Antibody Fv design against a Corynebacterium DUF306 domain-containing protein

The target was a DUF306 domain-containing protein from Corynebacterium.

Target sequence: MKRLVVAGAALGLAACSPAPPVWQVVAVYTAPDTPGDVPDRANVSIDGSKLTGSTGCGKVEGDVTVTEDTLTVNEISFADTAGCEGAARYTHDQLASLVVPEATFRINNVSDTEKVLTLEGDDVNEPSIRVMML

Starting Fv, with VH and VL each numbered sequentially: VH: QVQLVESGGGVVQPGRSLRLSCAASGFTFSDHYMHWVRQAPGKGLEWVAVIRKTSLKTYSVDSVKGRFTISRDNSKNTLFLQMNSLRAEDTAVYYCAKSASFAGSYPVLDVWGQGTTVTVSS VL: QSVLTQPPSVSAAPGQKVTISCSGSSSIFESNSMSWYQQLPGTAPKLLIYDDSKRPSGIPDRFSGSKSGTSTTLGITGLQTGDEADYYCGTGDYQTGASVFGGGTKLTVL

Predicted structure:
């Protein structure tokens, strides 16, 4: 009997996972009274433990651990900002000051498409990053 | 009360070794990057080394690489500096200092110890 | 040769205002927040200013910080004789946690 496991087509189905969602950074708050709105160019995506994205000035890449209610940055690398100016540079510098190795963020899942990440350990300023699914 | 207390300083001959300790209390030691900073007599502050809180990776100023090793024991709330092949230019007050935030690599040192004096002299 | 440059000394009379400058390369300065430390004679340094202009609890508002271009400035108003100290600017590398200090400025209150 030919058992053409033409399941090769079915096996091909197991080869692709949906791309992970992309989160636009819509606000970065370094302190409660500062305006936090950012340009539409900063974004991140997390695939397993890999964080990738852009600040608008350049690439960001990292290794993270995500649970239901926390995100821990294990390693992070931000591209050189040479020649980057203006609002994108400001956003880059804010993100690079908060998303640092071994930082932990508490995740508030506002909805399926909106999260607020609050940096643990700074009770005075309570820095946070608001992201929305694209 | 947040407190850092250094010990282990003294007078030693060039080429010898010395181990400094820093006892921490009043905060969660394991949540912070820890630093050593030194100050030679009549001179300014010189950052010496930092150690991460979880991965325990370290970074140090070039003049001490290969000679000094920063380490920590989170179960005992203690930071260490092992100083080998000591030179006269290592003569200084050695301070331990804590990072200001759980972010760890945030380059603000908000609490400092009183310092311990190392004198390298024949 | 620190990457952060400060004048070696400044002086002013009690009650006056003084500023202490700290300058560095545009790449370091623009990518990092600046801090200031006070070291009273015979004591350990104490944090005065962080994130360019913020004061920790317990630091009076006559101490101020600002950043412009490739320079940061500590301002002290209403000088008191107890302000006589060495002052250091500082910054560092968010990716490693390494720090760097300026050479320090001795403030004399005459």
């Amino acid at each position: 009997m030919k058992r053409l496991v033409v399941a090769g087509a079915a096996l091909g189905l197991a080869a692709c996972s949906p791309a992970p969602p992309v989160w636009q950074v819509v606000a970065v708050y370094t302190a409660p009274d500062t305006p936090g709105d950012v340009p539409d160019r900063a974004n991140v995506s997390i695939d397993g433990s890999k964080l990738t994205g852009s600040t608008g000035c350049g690439k960001v890449e990292g290794d993270v651990t995500v649970t239901e209610d926390t995100l821990t940055v294990n390693e992070i690398s931000f591209a050189d900002t040479a020649g980057c100016e203006g609002a994108a540079r400001y956003t880059h510098d804010q993100l690079a000051s908060l998303v640092v190795p071994e930082a932990t963020f508490r995740i508030n899942n506002v909805s399926d498409t909106e999260k607020v990440l609050t940096l643990e350990g700074d009770d005075v300023n309570e820095p946070s990053i608001r992201v929305m699914m694209l | 009360q947040v407190q850092l207390v250094e010990s282990g300083g003294g007078v030693v001959q060039p080429g010898r070794s010395l181990r400094l300790s820093c006892a921490a209390s009043g905060f969660t030691f394991s949540d912070h990057y820890m630093h050593w900073v030194r100050q030679a007599p009549g001179k300014g502050l010189e950052w010496v080394a930092v150690i991460r809180k979880t991965s325990l990776k370290t970074y140090s100023v070039d003049s001490v690489k290969g000679r000094f090793t920063i380490s920590r024991d989170n179960s005992k709330n203690t930071l260490f500096l092992q100083m080998n092949s000591l030179r006269a230019e290592d003569t200084a007050v050695y301070y331990c200092a804590k990072s200001a935030s759980f972010a760890g690599s945030y380059p603000v040192l908000d609490v400092w110890g009183q310092g311990t004096t190392v004198t390298v002299s024949s | 040769q620190s990457v952060l440059t400060q004048p070696p000394s400044v002086s002013a009379a009690p009650g006056q205002k003084v500023t202490i400058s700290c300058s560095g390369s545009s790449s370091i300065f623009e990518s990092n927040s600046m801090s200031w430390y006070q070291q009273l004679p015979g004591t350990a340094p104490k944090l005065l200013i962080y994130d360019d202009s913020k004061r920790p609890s317990g630091i009076p508002d006559r101490f101020s910080g600002s950043k412009s271009g490739t320079s940061t400035t500590l301002g002290i108003t209403g000088l008191q004789t107890g302000d006589e100290a060495d002052y250091y600017c500082g910054t560092g590398d968010y990716q490693t946690g390494a720090s760097v200090f300026g050479g320090g400025t001795k403030l004399t209150v005459l």

Every structure, and every gain, loss or lack of change, was computed rather than measured.

The first candidate carried VH T54->K in CDR-H2, where the threonine's backbone hydrogen-bonded to target E102. Predicted binding was improved, and this design became the incumbent. Lysine kept the bond and also lay against E102, suggesting that a longer, positive side chain suited this acidic spot.

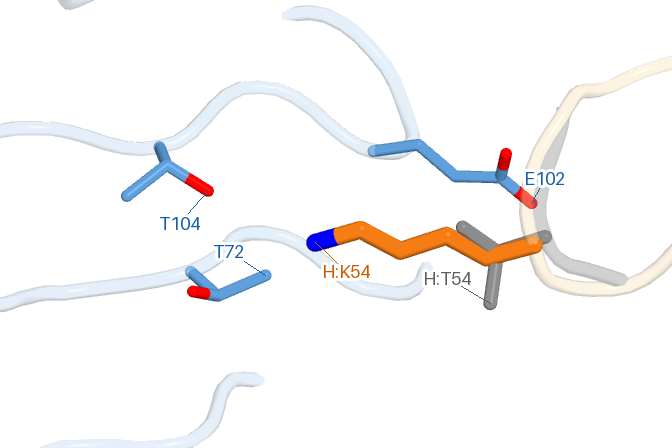
VH T54->K near target T72, E102 and T104, with the old side chain gray, the new one orange and target residues blue. Each close-up shows one of several predicted models, with close polar atoms joined by dashes; the description keeps to bonds found in a majority of the models.

The second candidate combined VH S101->N in CDR-H3 with VL Y94->R in CDR-L3. The serine had grazed target G121 and D122, and the tyrosine had rested on target S97 and V100. The pair improved predicted binding, and both were carried forward. VH N101 bonded through its backbone to D122, while VL R94 kept the tyrosine's partners. VH K54, F102 and A103 gained contacts with target T72, D122 and D123, respectively, although VL S31 lost its bond to target R89. Better seating of CDR-H3 may have helped, but neither replacement was tested alone.

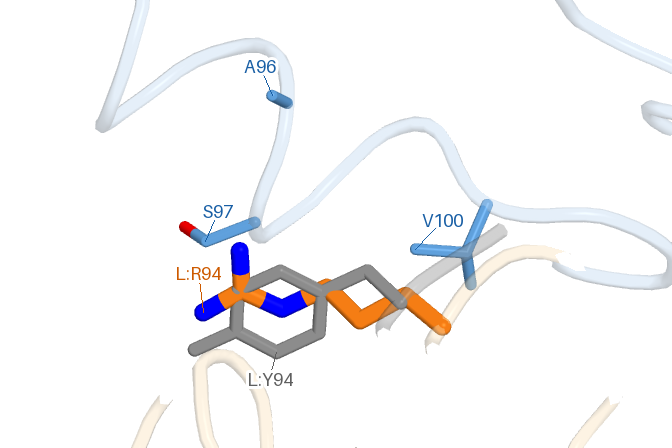
VL Y94->R beside target A96, S97 and V100.

Next came VH S55->T and VH N101->R, at residues hydrogen-bonded to target E102 and D122, respectively. Predicted binding was greatly reduced, and the incumbent stayed. Threonine preserved the E102 bonds, but arginine lay against target G121 without bonding to D122, and VH A103 lost its bond to target D123. Disturbed pairing with this acidic loop was a plausible cause, despite the added positive charge.

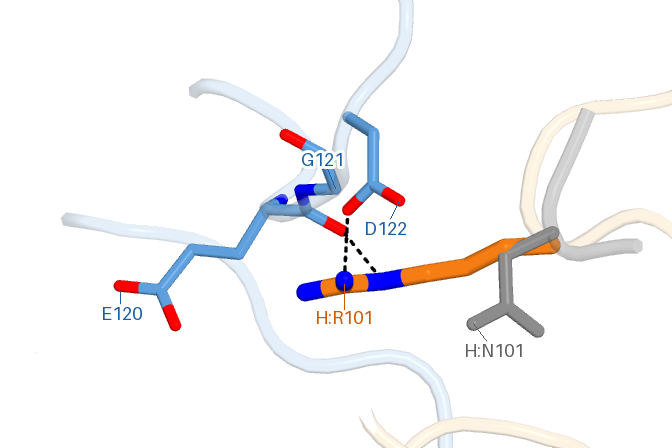
VH N101->R beside target E120, G121 and D122.

The fourth candidate paired VH A103->P with VL S31->H in CDR-L1. The alanine's backbone had bonded to target D123, while the serine had no lasting partner. Predicted binding was reduced, so neither was kept. Proline met target L98 and P127, and histidine bonded to target T81. Proline lacks a backbone amide hydrogen, and losing the D123 bond may have outweighed these additions.

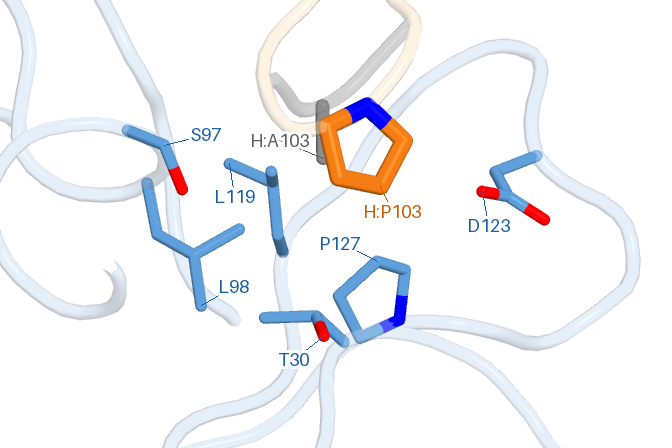
VH A103->P among target L98, L119, D123 and P127.

VL R94->K was then tried alone, replacing an arginine that touched target S97 and V100. It left predicted binding essentially unchanged and was not adopted. Lysine retained only V100, and VH R52 lost contact with target P101. Either long, basic side chain apparently served here.

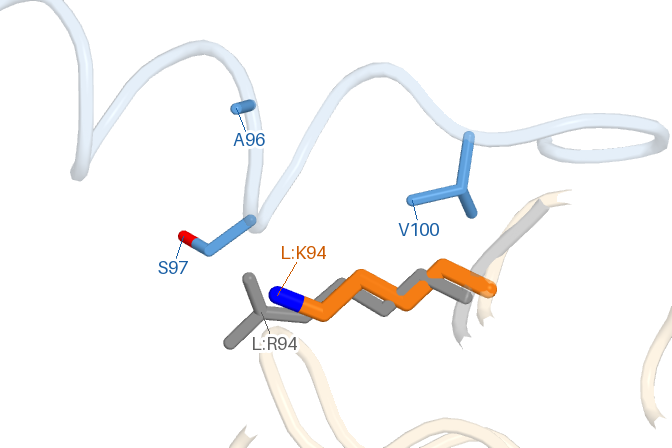
VL R94->K beside target A96, S97 and V100.

The sixth candidate made the reversion VH K54->T together with VL R94->S. The lysine had contacted target T72 and E102, and the arginine target S97 and V100. Predicted binding was sharply reduced, and the incumbent stood. No reliable pose emerged, so the idea that shorter side chains removed support at both sites remained an inference.

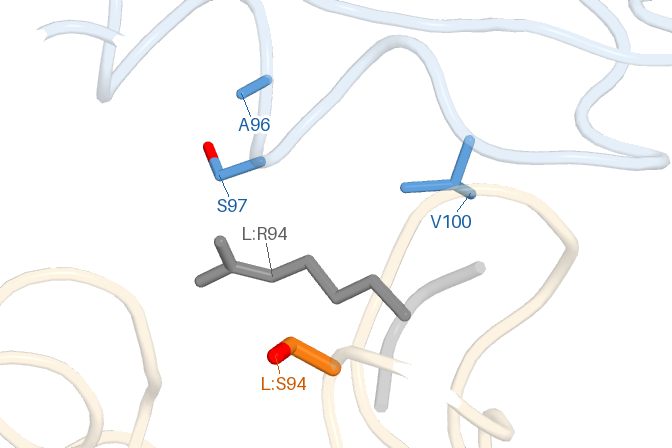
VL R94->S laid onto the incumbent's pose, near target A96, S97 and V100.

The seventh candidate joined VL S31->H to VL S53->N in CDR-L2. Neither serine had a persistent target contact. Predicted binding was about the same, and both replacements were set aside. Histidine only brushed target T81 and R89, and asparagine found no steady partner, consistent with peripheral positions.

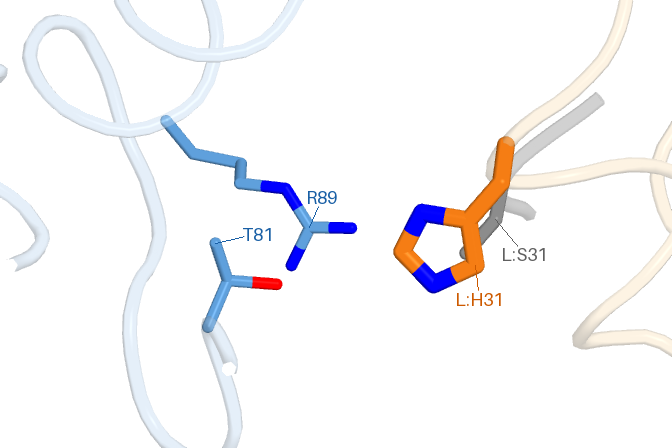
VL S31->H near target T81 and R89.

VH S55->I and VH F102->N followed. The serine had bonded to target E102 through both backbone and side chain, and the phenylalanine had leaned on target D122. This combination reduced predicted binding and was dropped. In a shifted pose, isoleucine touched target N74 and kept only the backbone bond, asparagine skimmed target E120 and G121, and VH K54 no longer rested against target T72 and E102. Losing the hydroxyl, the ring or both may have outweighed new contacts elsewhere.

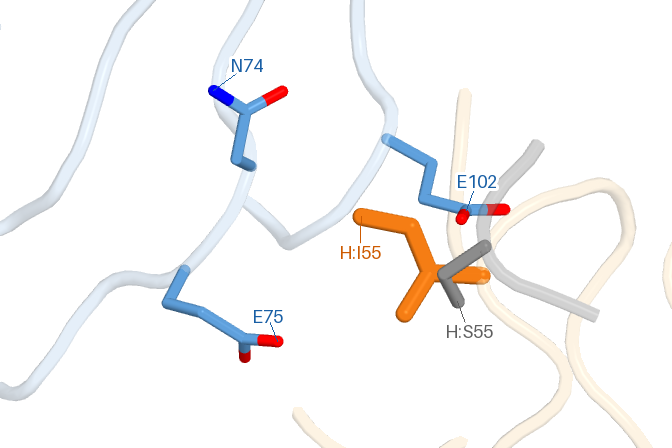
VH S55->I beside target N74, E75 and E102.

The ninth candidate isolated VL S31->H, where serine lacked a stable partner. Predicted binding was effectively unchanged, and the incumbent remained. Histidine scarcely reached target T81. Its neutrality pointed to the proline as the likely liability in the fourth candidate.

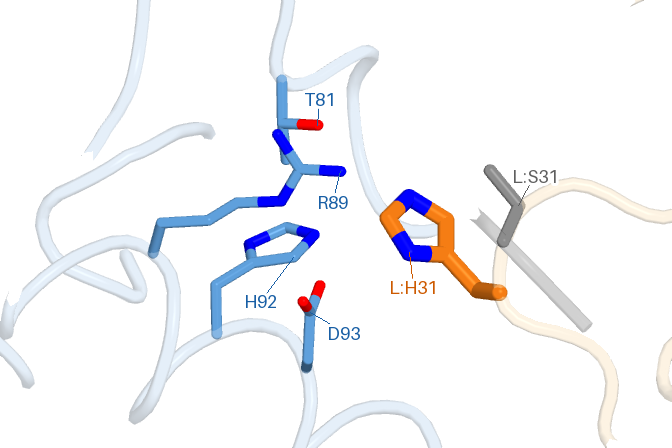
VL S31->H near target T81, R89, H92 and D93.

The tenth candidate carried VH F102->R and VL Q95->V. The phenylalanine had contacted target D122, and the glutamine had lightly touched target I76 and P101. A large reduction in predicted binding ruled it out. Valine stayed marginal, while arginine formed a salt bridge with target D123. Backbone bonds from VH N101 to the D122 side chain and from VH A103 to D123 disappeared, perhaps costing more than the new charge pairing supplied.

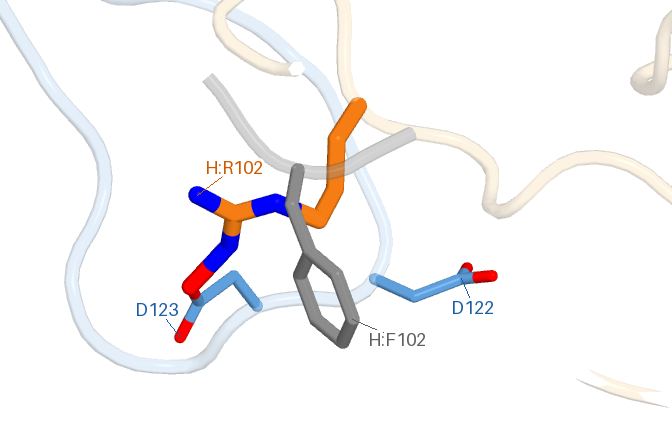
VH F102->R beside target D122 and D123.

VH K54->R and VH A103->D next replaced the lysine against target T72 and E102 and the alanine bonded to target D123. Predicted binding was strongly reduced, and neither was retained. Arginine still engaged E102, but the pose moved, aspartate merely grazed target S97, and VH N101 and F102 let go of target D122. Repulsion between the aspartate and the acidic loop was a possible cause, though its effect was not isolated.

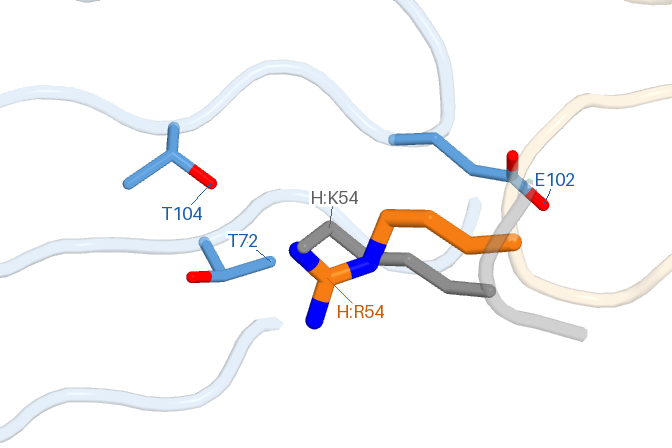
VH K54->R beside target T72, E102 and T104.

The twelfth candidate combined VH R52->T with VH G104->D. The arginine had formed a salt bridge with target E75 and touched target P101 and E102, while the glycine had bonded backbone to backbone with target S97. Predicted binding was greatly reduced, leaving the incumbent in place. Without a dependable pose, new contacts could not be read. Removing a positive charge and adding a negative one probably suited this acidic surface poorly.

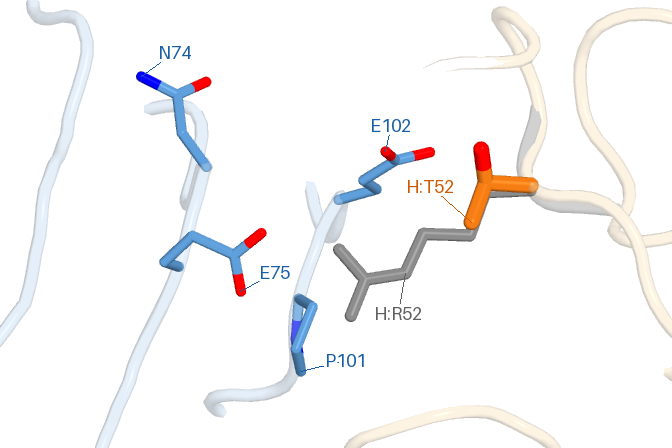
VH R52->T laid onto the incumbent's pose, near target N74, E75, P101 and E102.

The thirteenth candidate introduced VH K54->I and VH F102->Y, where lysine had met target T72 and E102, and phenylalanine target D122. With predicted binding severely reduced, it was discarded. The complex could not be placed reliably, so contacts offered no explanation. Either the uncharged, branched isoleucine or the added hydroxyl might have been poorly accommodated.

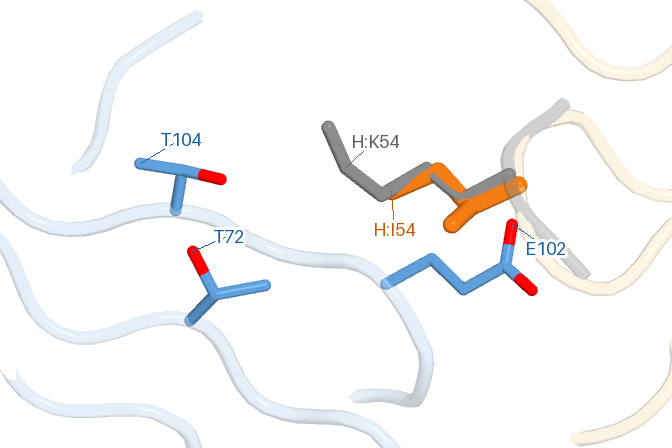
VH K54->I laid onto the incumbent's pose, near target T72, E102 and T104.

VH F102->N and VH G104->N then replaced the ring against target D122 and the glycine bonded to the backbone of target S97. Predicted binding was much reduced, and the incumbent held. VH N104 bonded to S97, but the pose shifted, VH N102 had no lasting contact, and VH N101 lost its D122 bonds. The loop's fit may have depended on the ring, glycine's conformational freedom or both.

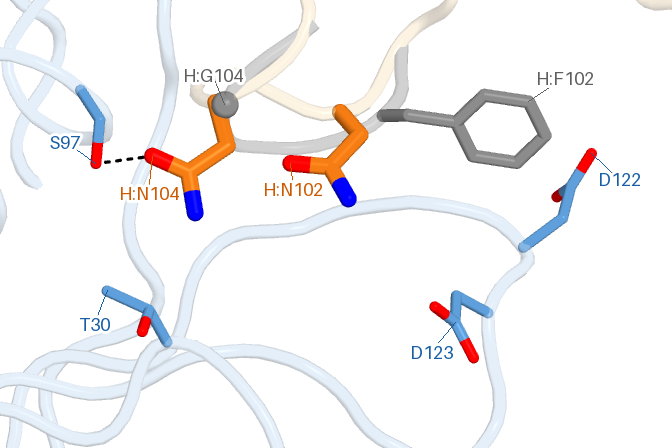
VH F102->N and VH G104->N near target T30, S97, D122 and D123.

The fifteenth candidate paired VH Y106->S with VL S31->H. The CDR-H3 tyrosine had rested on target V100, and the VL serine had no steady partner. Predicted binding was improved, and both were kept. The new serine made no stable contact, and histidine only brushed target R89 and D93. VH N101 and A103 settled against target D122 and L119, respectively, while VH N101, A103 and G104 gave up backbone bonds and VL D51 approached the like-charged target D123. Because histidine alone had been neutral, VH Y106->S probably drove the gain, alone or with it. The contacts did not clearly explain why.

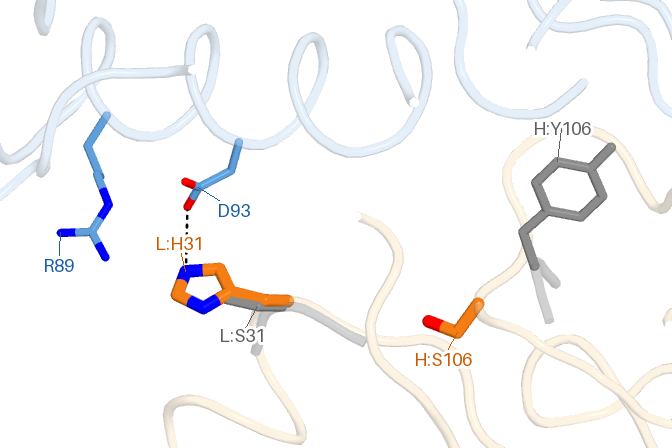
VL S31->H and VH Y106->S, with the old binder laid onto the new pose and target R89 and D93 drawn.

This candidate was the best overall, with predicted binding greatly improved over the start and a confidently modelled interface. It carried VH T54->K, S101->N and Y106->S, plus VL S31->H and Y94->R.

Final Fv: VH: QVQLVESGGGVVQPGRSLRLSCAASGFTFSDHYMHWVRQAPGKGLEWVAVIRKKSLKTYSVDSVKGRFTISRDNSKNTLFLQMNSLRAEDTAVYYCAKSANFAGSSPVLDVWGQGTTVTVSS VL: QSVLTQPPSVSAAPGQKVTISCSGSSSIFEHNSMSWYQQLPGTAPKLLIYDDSKRPSGIPDRFSGSKSGTSTTLGITGLQTGDEADYYCGTGDRQTGASVFGGGTKLTVL

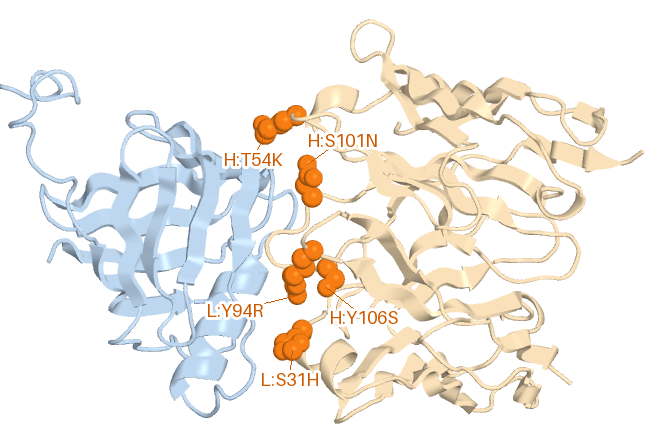
The final complex, with the target pale blue, the binder pale orange and side chains that differ from the start as orange spheres.

Overall, the predictions favored a basic, hydrogen-bonding CDR-H2: VH R52 and K57 paired with target E75, while VH K53, K54 and the small hydroxyl-bearing S55 held target E102, helped by VH Y33. Along target L119 to P127, they favored an uncharged stretch of VH N101, F102, A103 and G104, with serine preferred to tyrosine at VH 106. A long side chain at VL 94, arginine or lysine, suited target V100, and VL Y50 and K54 engaged target D123 in the final model.

The replacements to avoid, all judged from paired changes, were those that removed the basic residue at VH 52, altered VH K54, F102 or G104, put proline at VH 103, or added charge of either sign at VH 101 to 104. Even beside an acidic loop, the predictions appeared to favor preserving the fit of CDR-H3 over adding a salt bridge.